Residue replacements in a minibinder against a GIY-YIG nuclease family protein

The target is a GIY-YIG nuclease family protein, with the sequence: MAKEYFVISVNHTTRHNRYIILWAENDAGYCGRIEAAGRYAEDRILSHLRYYNSGCDTVAVPCEVLERFAEPVEKKFFDTEGGKWVINCRKNWLEILKHTICKPQHKPEPEYKGSRRKQEA

The starting binder is: QKFSKKTLEIIKEIKELLKKHPYAQIIPGVSKFNPDIVVIFITFPDGASAEIKKGENEKEKIKKLKEYVSQ

Co-folded model of the target and the binder:
Amino acid sequence: MAKEYFVISVNHTTRHNRYIILWAENDAGYCGRIEAAGRYAEDRILSHLRYYNSGCDTVAVPCEVLERFAEPVEKKFFDTEGGKWVINCRKNWLEILKHTICKPQHKPEPEYKGSRRKQEA
Amino acid sequence: QKFSKKTLEIIKEIKELLKKHPYAQIIPGVSKFNPDIVVIFITFPDGASAEIKKGENEKEKIKKLKEYVSQ
Repeated sequence: MAKEYFVISVNHTTRHNRYIILWAENDAGYCGRIEAAGRYAEDRILSHLRYYNSGCDTVAVPCEVLERFAEPVEKKFFDTEGGKWVINCRKNWLEILKHTICKPQHKPEPEYKGSRRKQEA
Repeated sequence: QKFSKKTLEIIKEIKELLKKHPYAQIIPGVSKFNPDIVVIFITFPDGASAEIKKGENEKEKIKKLKEYVSQ
């Protein structure tokens, strides 16, 4: 059975986001909850690594990695029934970066609460 | 990414609604494999979020966004 991957938006997840932003299916936008996230086949990810695992914009990880620490949240807005989201914190990013499909083309510099801030006084 | 005039007008309207929410994000996305699919993801720091898909109930979703930010 082929492995499936979530694509994580490194560039759109900022220190102000409580949760890590994921790609929806078919590259068609973004989401927060795992239930809405695209499950990408390994061969699709490997065929376009500069797109799905660039490091600066995206990293691709096996779905099970995020499923281990996704946490339920209440419905906030619009049509979602809530679902499971991944908290944007140092611990989770360290684990994510250990399990990227391969070494990203550029070094990921994720932002989370407590990460280095641009122009911090 | 290249967006139609209508899509840019929608983004501009959303920016106006969110002008007092500096950490809210408007993240437009275009499918690599089907470039006619445009989705605008709106998210707030606490995880409140919405997807506005081109051609799918845009006015209704913008109205709901307006109601949310007016609370």

Every structure and binding outcome here comes from prediction, not measurement.

The first mutant, G47W, is predicted to bind the target much worse than the starting binder, our initial reference. G47, in the binder's third strand, only grazes target Y19 and W85. The tryptophan lies against target K75 instead, and binder I52 picks up target F78. These added contacts do not explain the loss; perhaps the site needs glycine's small size or backbone freedom.

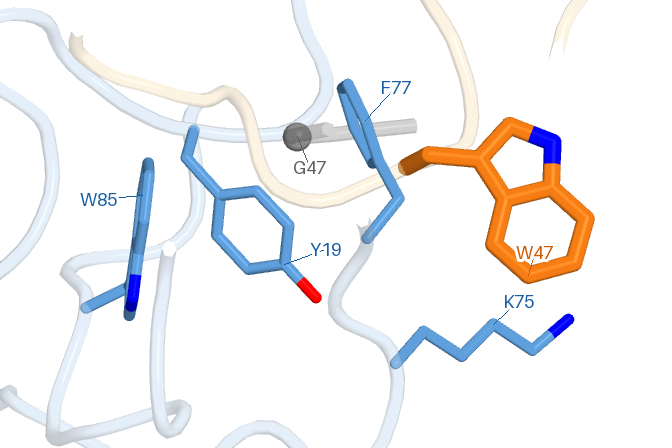
G47W near target Y19, K75, F77 and W85, with the old side chain gray, the new one orange and target residues blue. Here and below, any dashes link polar atoms that lie close in one sampled model; the description keeps to bonds found in a majority of the models.

With the reference as baseline, A48L lowers predicted affinity. The alanine, next along the strand, rests on target F77, and leucine keeps that contact while reaching K76. A methyl group may be all that fits comfortably against this ring.

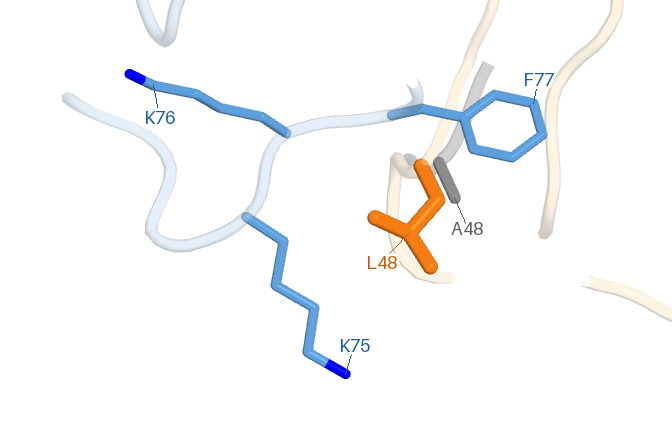
A48L with target K75, K76 and F77.

For Q25K/A50L, the computed result is a large loss in binding. In the first strand, lysine preserves glutamine's hydrogen bonds to the target's H12 backbone and N17, though it adds a positive charge. In the third, A50 sits on target F77 and F78, whereas leucine contacts F78 and D79. Either replacement could be responsible.

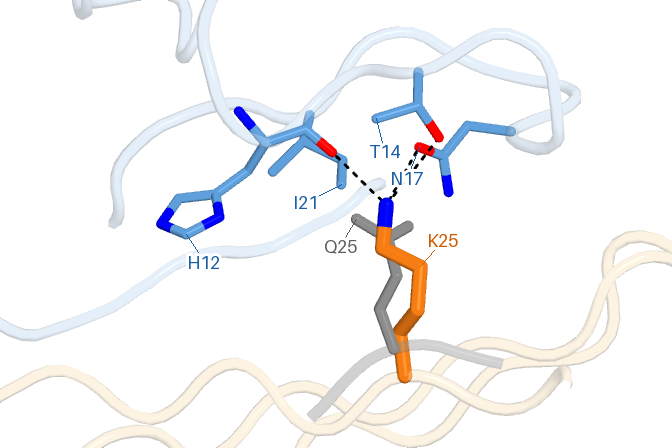
Q25K with target H12, T14, N17 and I21.

G47H produces looser predicted binding than the reference. Histidine only skims target Y19 and K76, much as glycine skimmed Y19 and W85. It costs less than tryptophan, consistent with a position that tolerates bulk poorly.

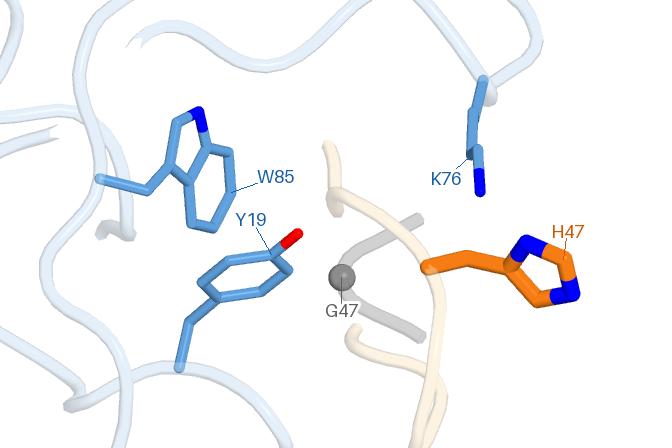
G47H with target Y19, K76 and W85.

With K61R, the binder is expected to track the reference closely. K61, in the second helix, has only glancing contact with target F78 and D79, while arginine forms a salt bridge to D79. Binder F44 gains target F78 and binder D46 gains target K75, but binder Y68 leaves target F77. These changes may offset one another, and lysine stays.

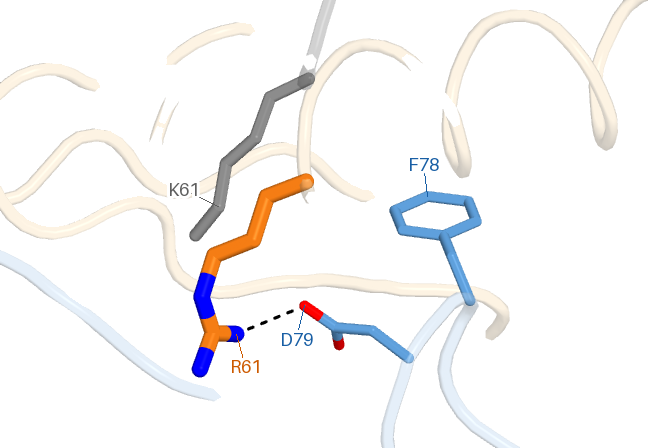
K61R with target F78 and D79.

N34H makes the binder a better partner for the target in the prediction. This loop asparagine has no persistent target contact, whereas histidine settles against target N26. The ring plausibly offers a broader, still polar surface to that amide. Although binder Y68 loses target F77 here too, this mutant becomes the reference.

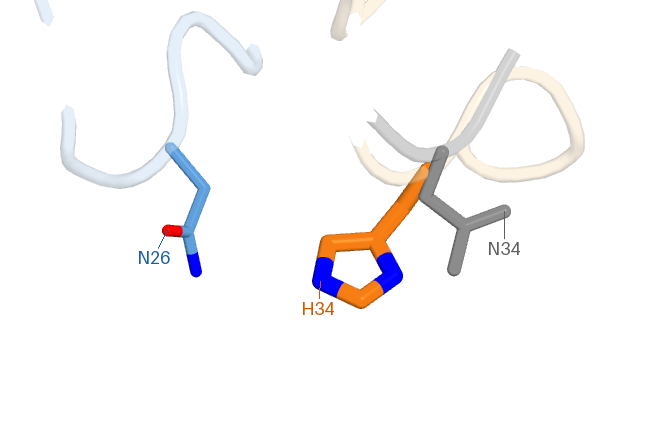
N34H with target N26.

Against that baseline, V39T/E51L raises predicted affinity. In the second strand, threonine keeps valine's contact with target A28 and adds G29. In the third, E51 brushes target Y30 and D79, and leucine extends this light contact to A24 and G29. Binder K64 also gains target F78. Removing a negative charge near D79 may help, but the contributions cannot be separated. Both replacements are carried forward.

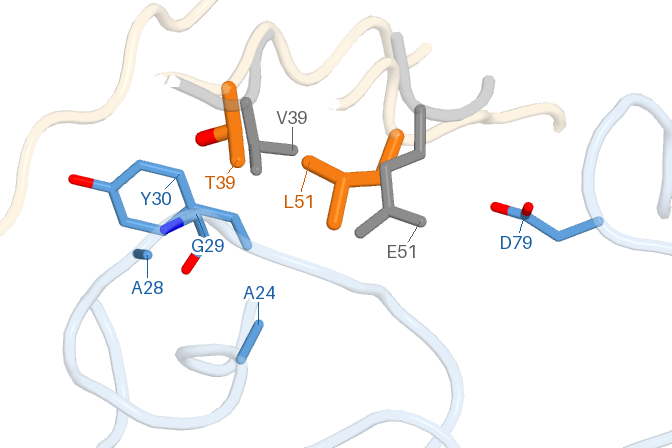
V39T/E51L with target A24, A28, G29, Y30 and D79.

P45S/G47W gives a loss in modelled binding relative to the new reference. Loop residue P45 makes a main-chain hydrogen bond with target R18; serine gives this up and merely grazes target F77. Tryptophan trades glycine's faint contacts for equally faint ones with target F77 and D79, and binder K64 comes off target F78. The earlier results make W47 a suspect, though serine may contribute.

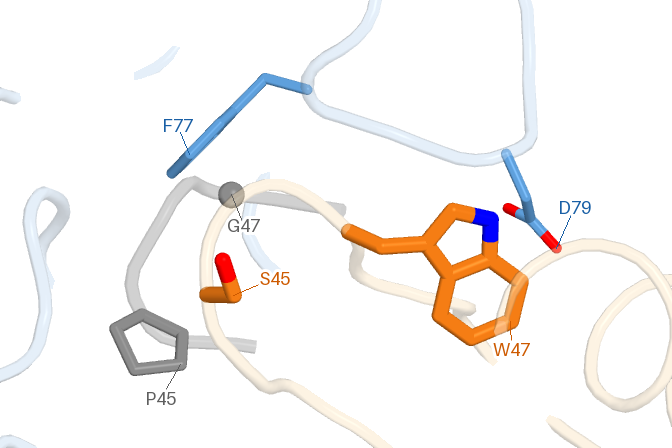
P45S/G47W with target F77 and D79, the old binder superimposed on the new pose.

F41L/A50V is predicted to loosen binding. Leucine, in the second strand, retains phenylalanine's contacts with target I21, Y30 and C31, but valine loses alanine's seat on F78 and only approaches D79. Binder T43 and S49 engage target Y19, while binder T39 leaves target A28 and G29 and the P45 bond to target R18 disappears. The sheet seems to sit differently, and neither replacement can be singled out.

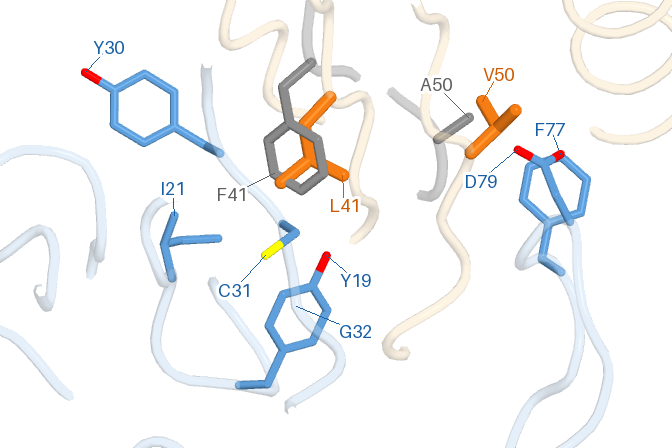
F41L/A50V with target Y19, I21, Y30, C31, G32, F77 and D79.

Carrying Q25F, the binder is expected to underperform the reference. Glutamine's amide hydrogen-bonds to the target's H12 backbone and N17. A phenyl ring can do neither and makes only marginal contact with T14, so the lost polar pairing is the likely cause.

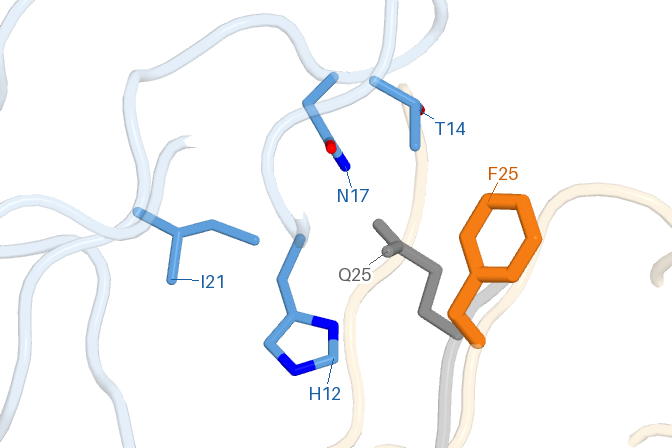
Q25F with target H12, T14, N17 and I21.

P45I makes no appreciable difference to predicted binding. The main-chain bond to target R18 gives way to light contact with H16 and R18. Binder A50 gains target D79, and binder K64 loses target F78. Proline is retained, but neither it nor its hydrogen bond appears essential.

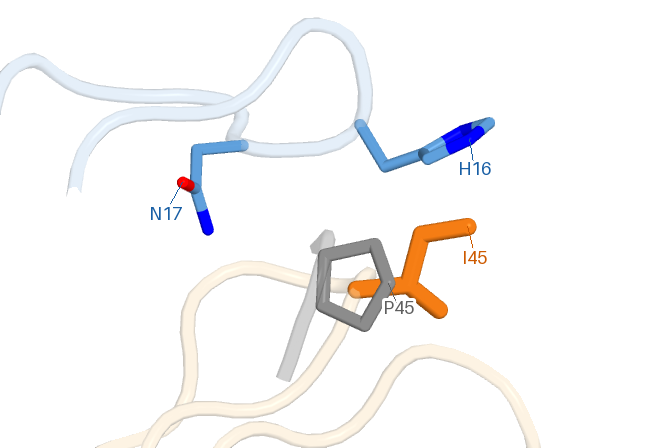
P45I with target H16 and N17.

I27T/L51I sharply lowers computed affinity. Threonine, in the first strand, still meets target H12 and Y30, but with less hydrophobic surface than isoleucine. I51 replaces leucine's glancing contacts with packing on target C31 and a backbone hydrogen bond to D79. Binder T39 bonds to the backbone of target A28, binder F41 and S49 engage target Y19, and the P45 bond to target R18 goes. Poorer burial at position 27 is one possibility, but the contacts explain neither the size of the loss nor which replacement causes it.

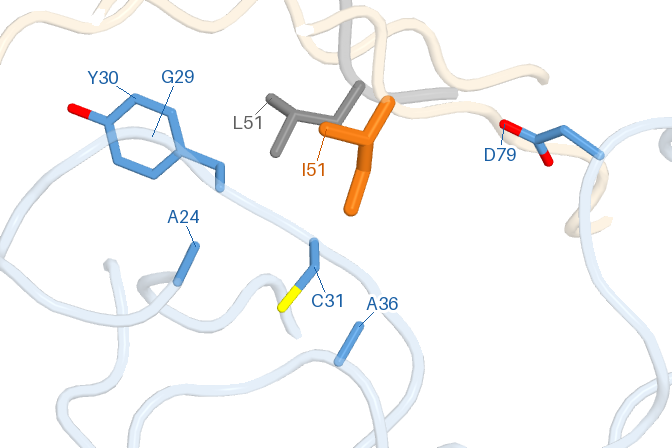
L51I with target A24, G29, Y30, C31, A36 and D79.

For F41Y, the prediction is a gain in binding over the reference. Tyrosine preserves the ring's packing on target I21, Y30 and C31 and adds a hydrogen bond to the G32 backbone. Its hydroxyl presumably satisfies a polar group at the edge of this hydrophobic patch. Binder A48 gains target F78, binder A50 gains target D79, and binder K64 switches from F78 to a salt bridge with D79. This mutant is now the reference.

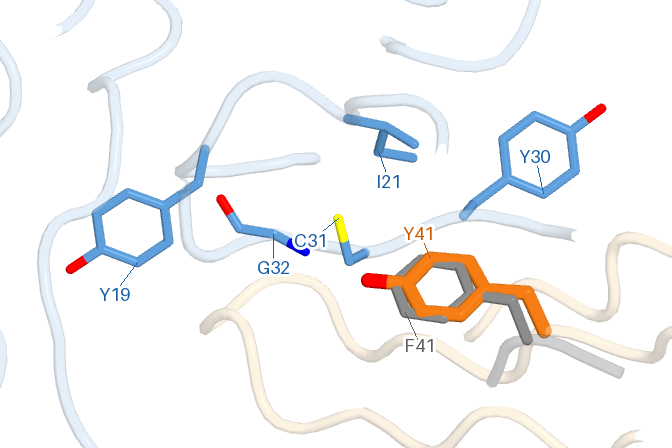
F41Y with target Y19, I21, Y30, C31 and G32.

I37L produces equivalent predicted binding. Either isomer at this loop position covers target A28, suggesting that the branching of the side chain matters little. Isoleucine remains.

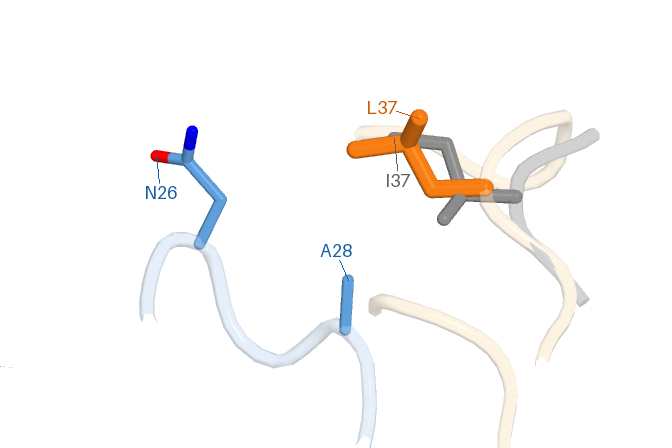
I37L with target N26 and A28.

With K64H, modelled binding stays close to the reference. The second helix loses this lysine's salt bridge to target D79, and the shorter histidine hardly reaches F78 or D79. As with K61R, charge pairing here seems to count for little, and the replacement is not kept.

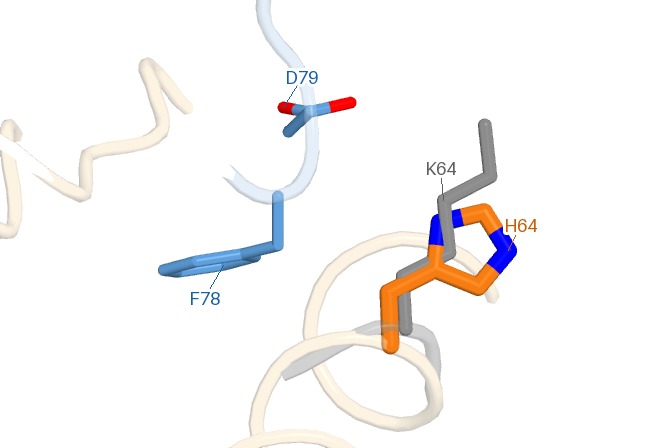
K64H with target F78 and D79.

L65Q is predicted to make the binder bind much worse. L65, on the same helix, lies against target F78, whereas glutamine holds no lasting target contact. Binder K64 also loses its salt bridge to target D79, but K64H sheds that without penalty. The likelier cause is the loss of hydrophobic packing, which may also hold the helix in place.

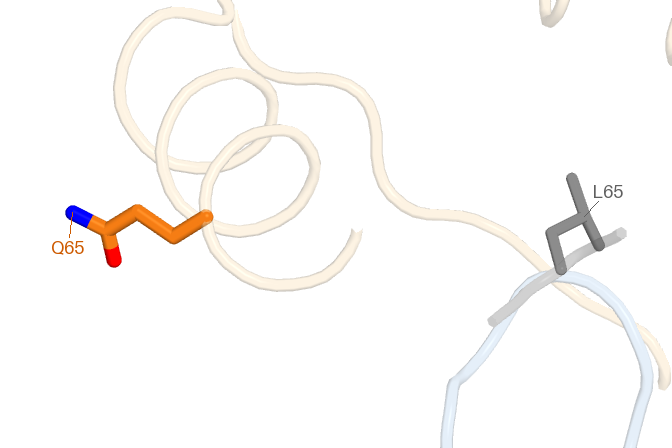
L65Q, with the old binder superimposed on the new pose and no target residue close enough to draw.

The best design combines N34H/V39T/F41Y/E51L. It has a confidently modelled interface and is predicted to bind far better than the start.

Its sequence is: QKFSKKTLEIIKEIKELLKKHPYAQIIPGVSKFHPDIVTIYITFPDGASALIKKGENEKEKIKKLKEYVSQ

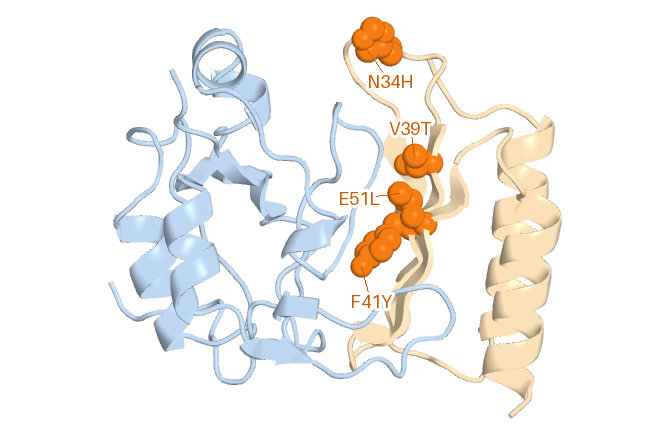
The final complex, with the target pale blue, the binder pale orange and side chains that differ from the start as orange spheres.

The predictions favor a binder that covers the target's hydrophobic patches and satisfies the polar groups beside them. Target I21, Y30 and C31 suit a tyrosine at binder position 41, which also reaches the G32 backbone. Target F77 and F78 are best served by leucine at binder 65 and small alanines at 48 and probably 50. Target H12 and N17 call for a hydrogen-bonding side chain such as binder Q25, with binder I27 alongside on target H12 and Y30. Around target A28 and G29, the models favor binder T39 and L51 as a pair, and accept isoleucine or leucine at 37. Histidine is preferred at binder 34, although its contact with target N26 is not a steady feature of the final model.

Binder positions 45, 61 and 64 tolerate the single replacements tried, and salt bridges to target D79 bring little predicted benefit. What the predictions disfavor is bulk at binder 47 or 48, a phenyl ring at 25, and a polar side chain in place of L65.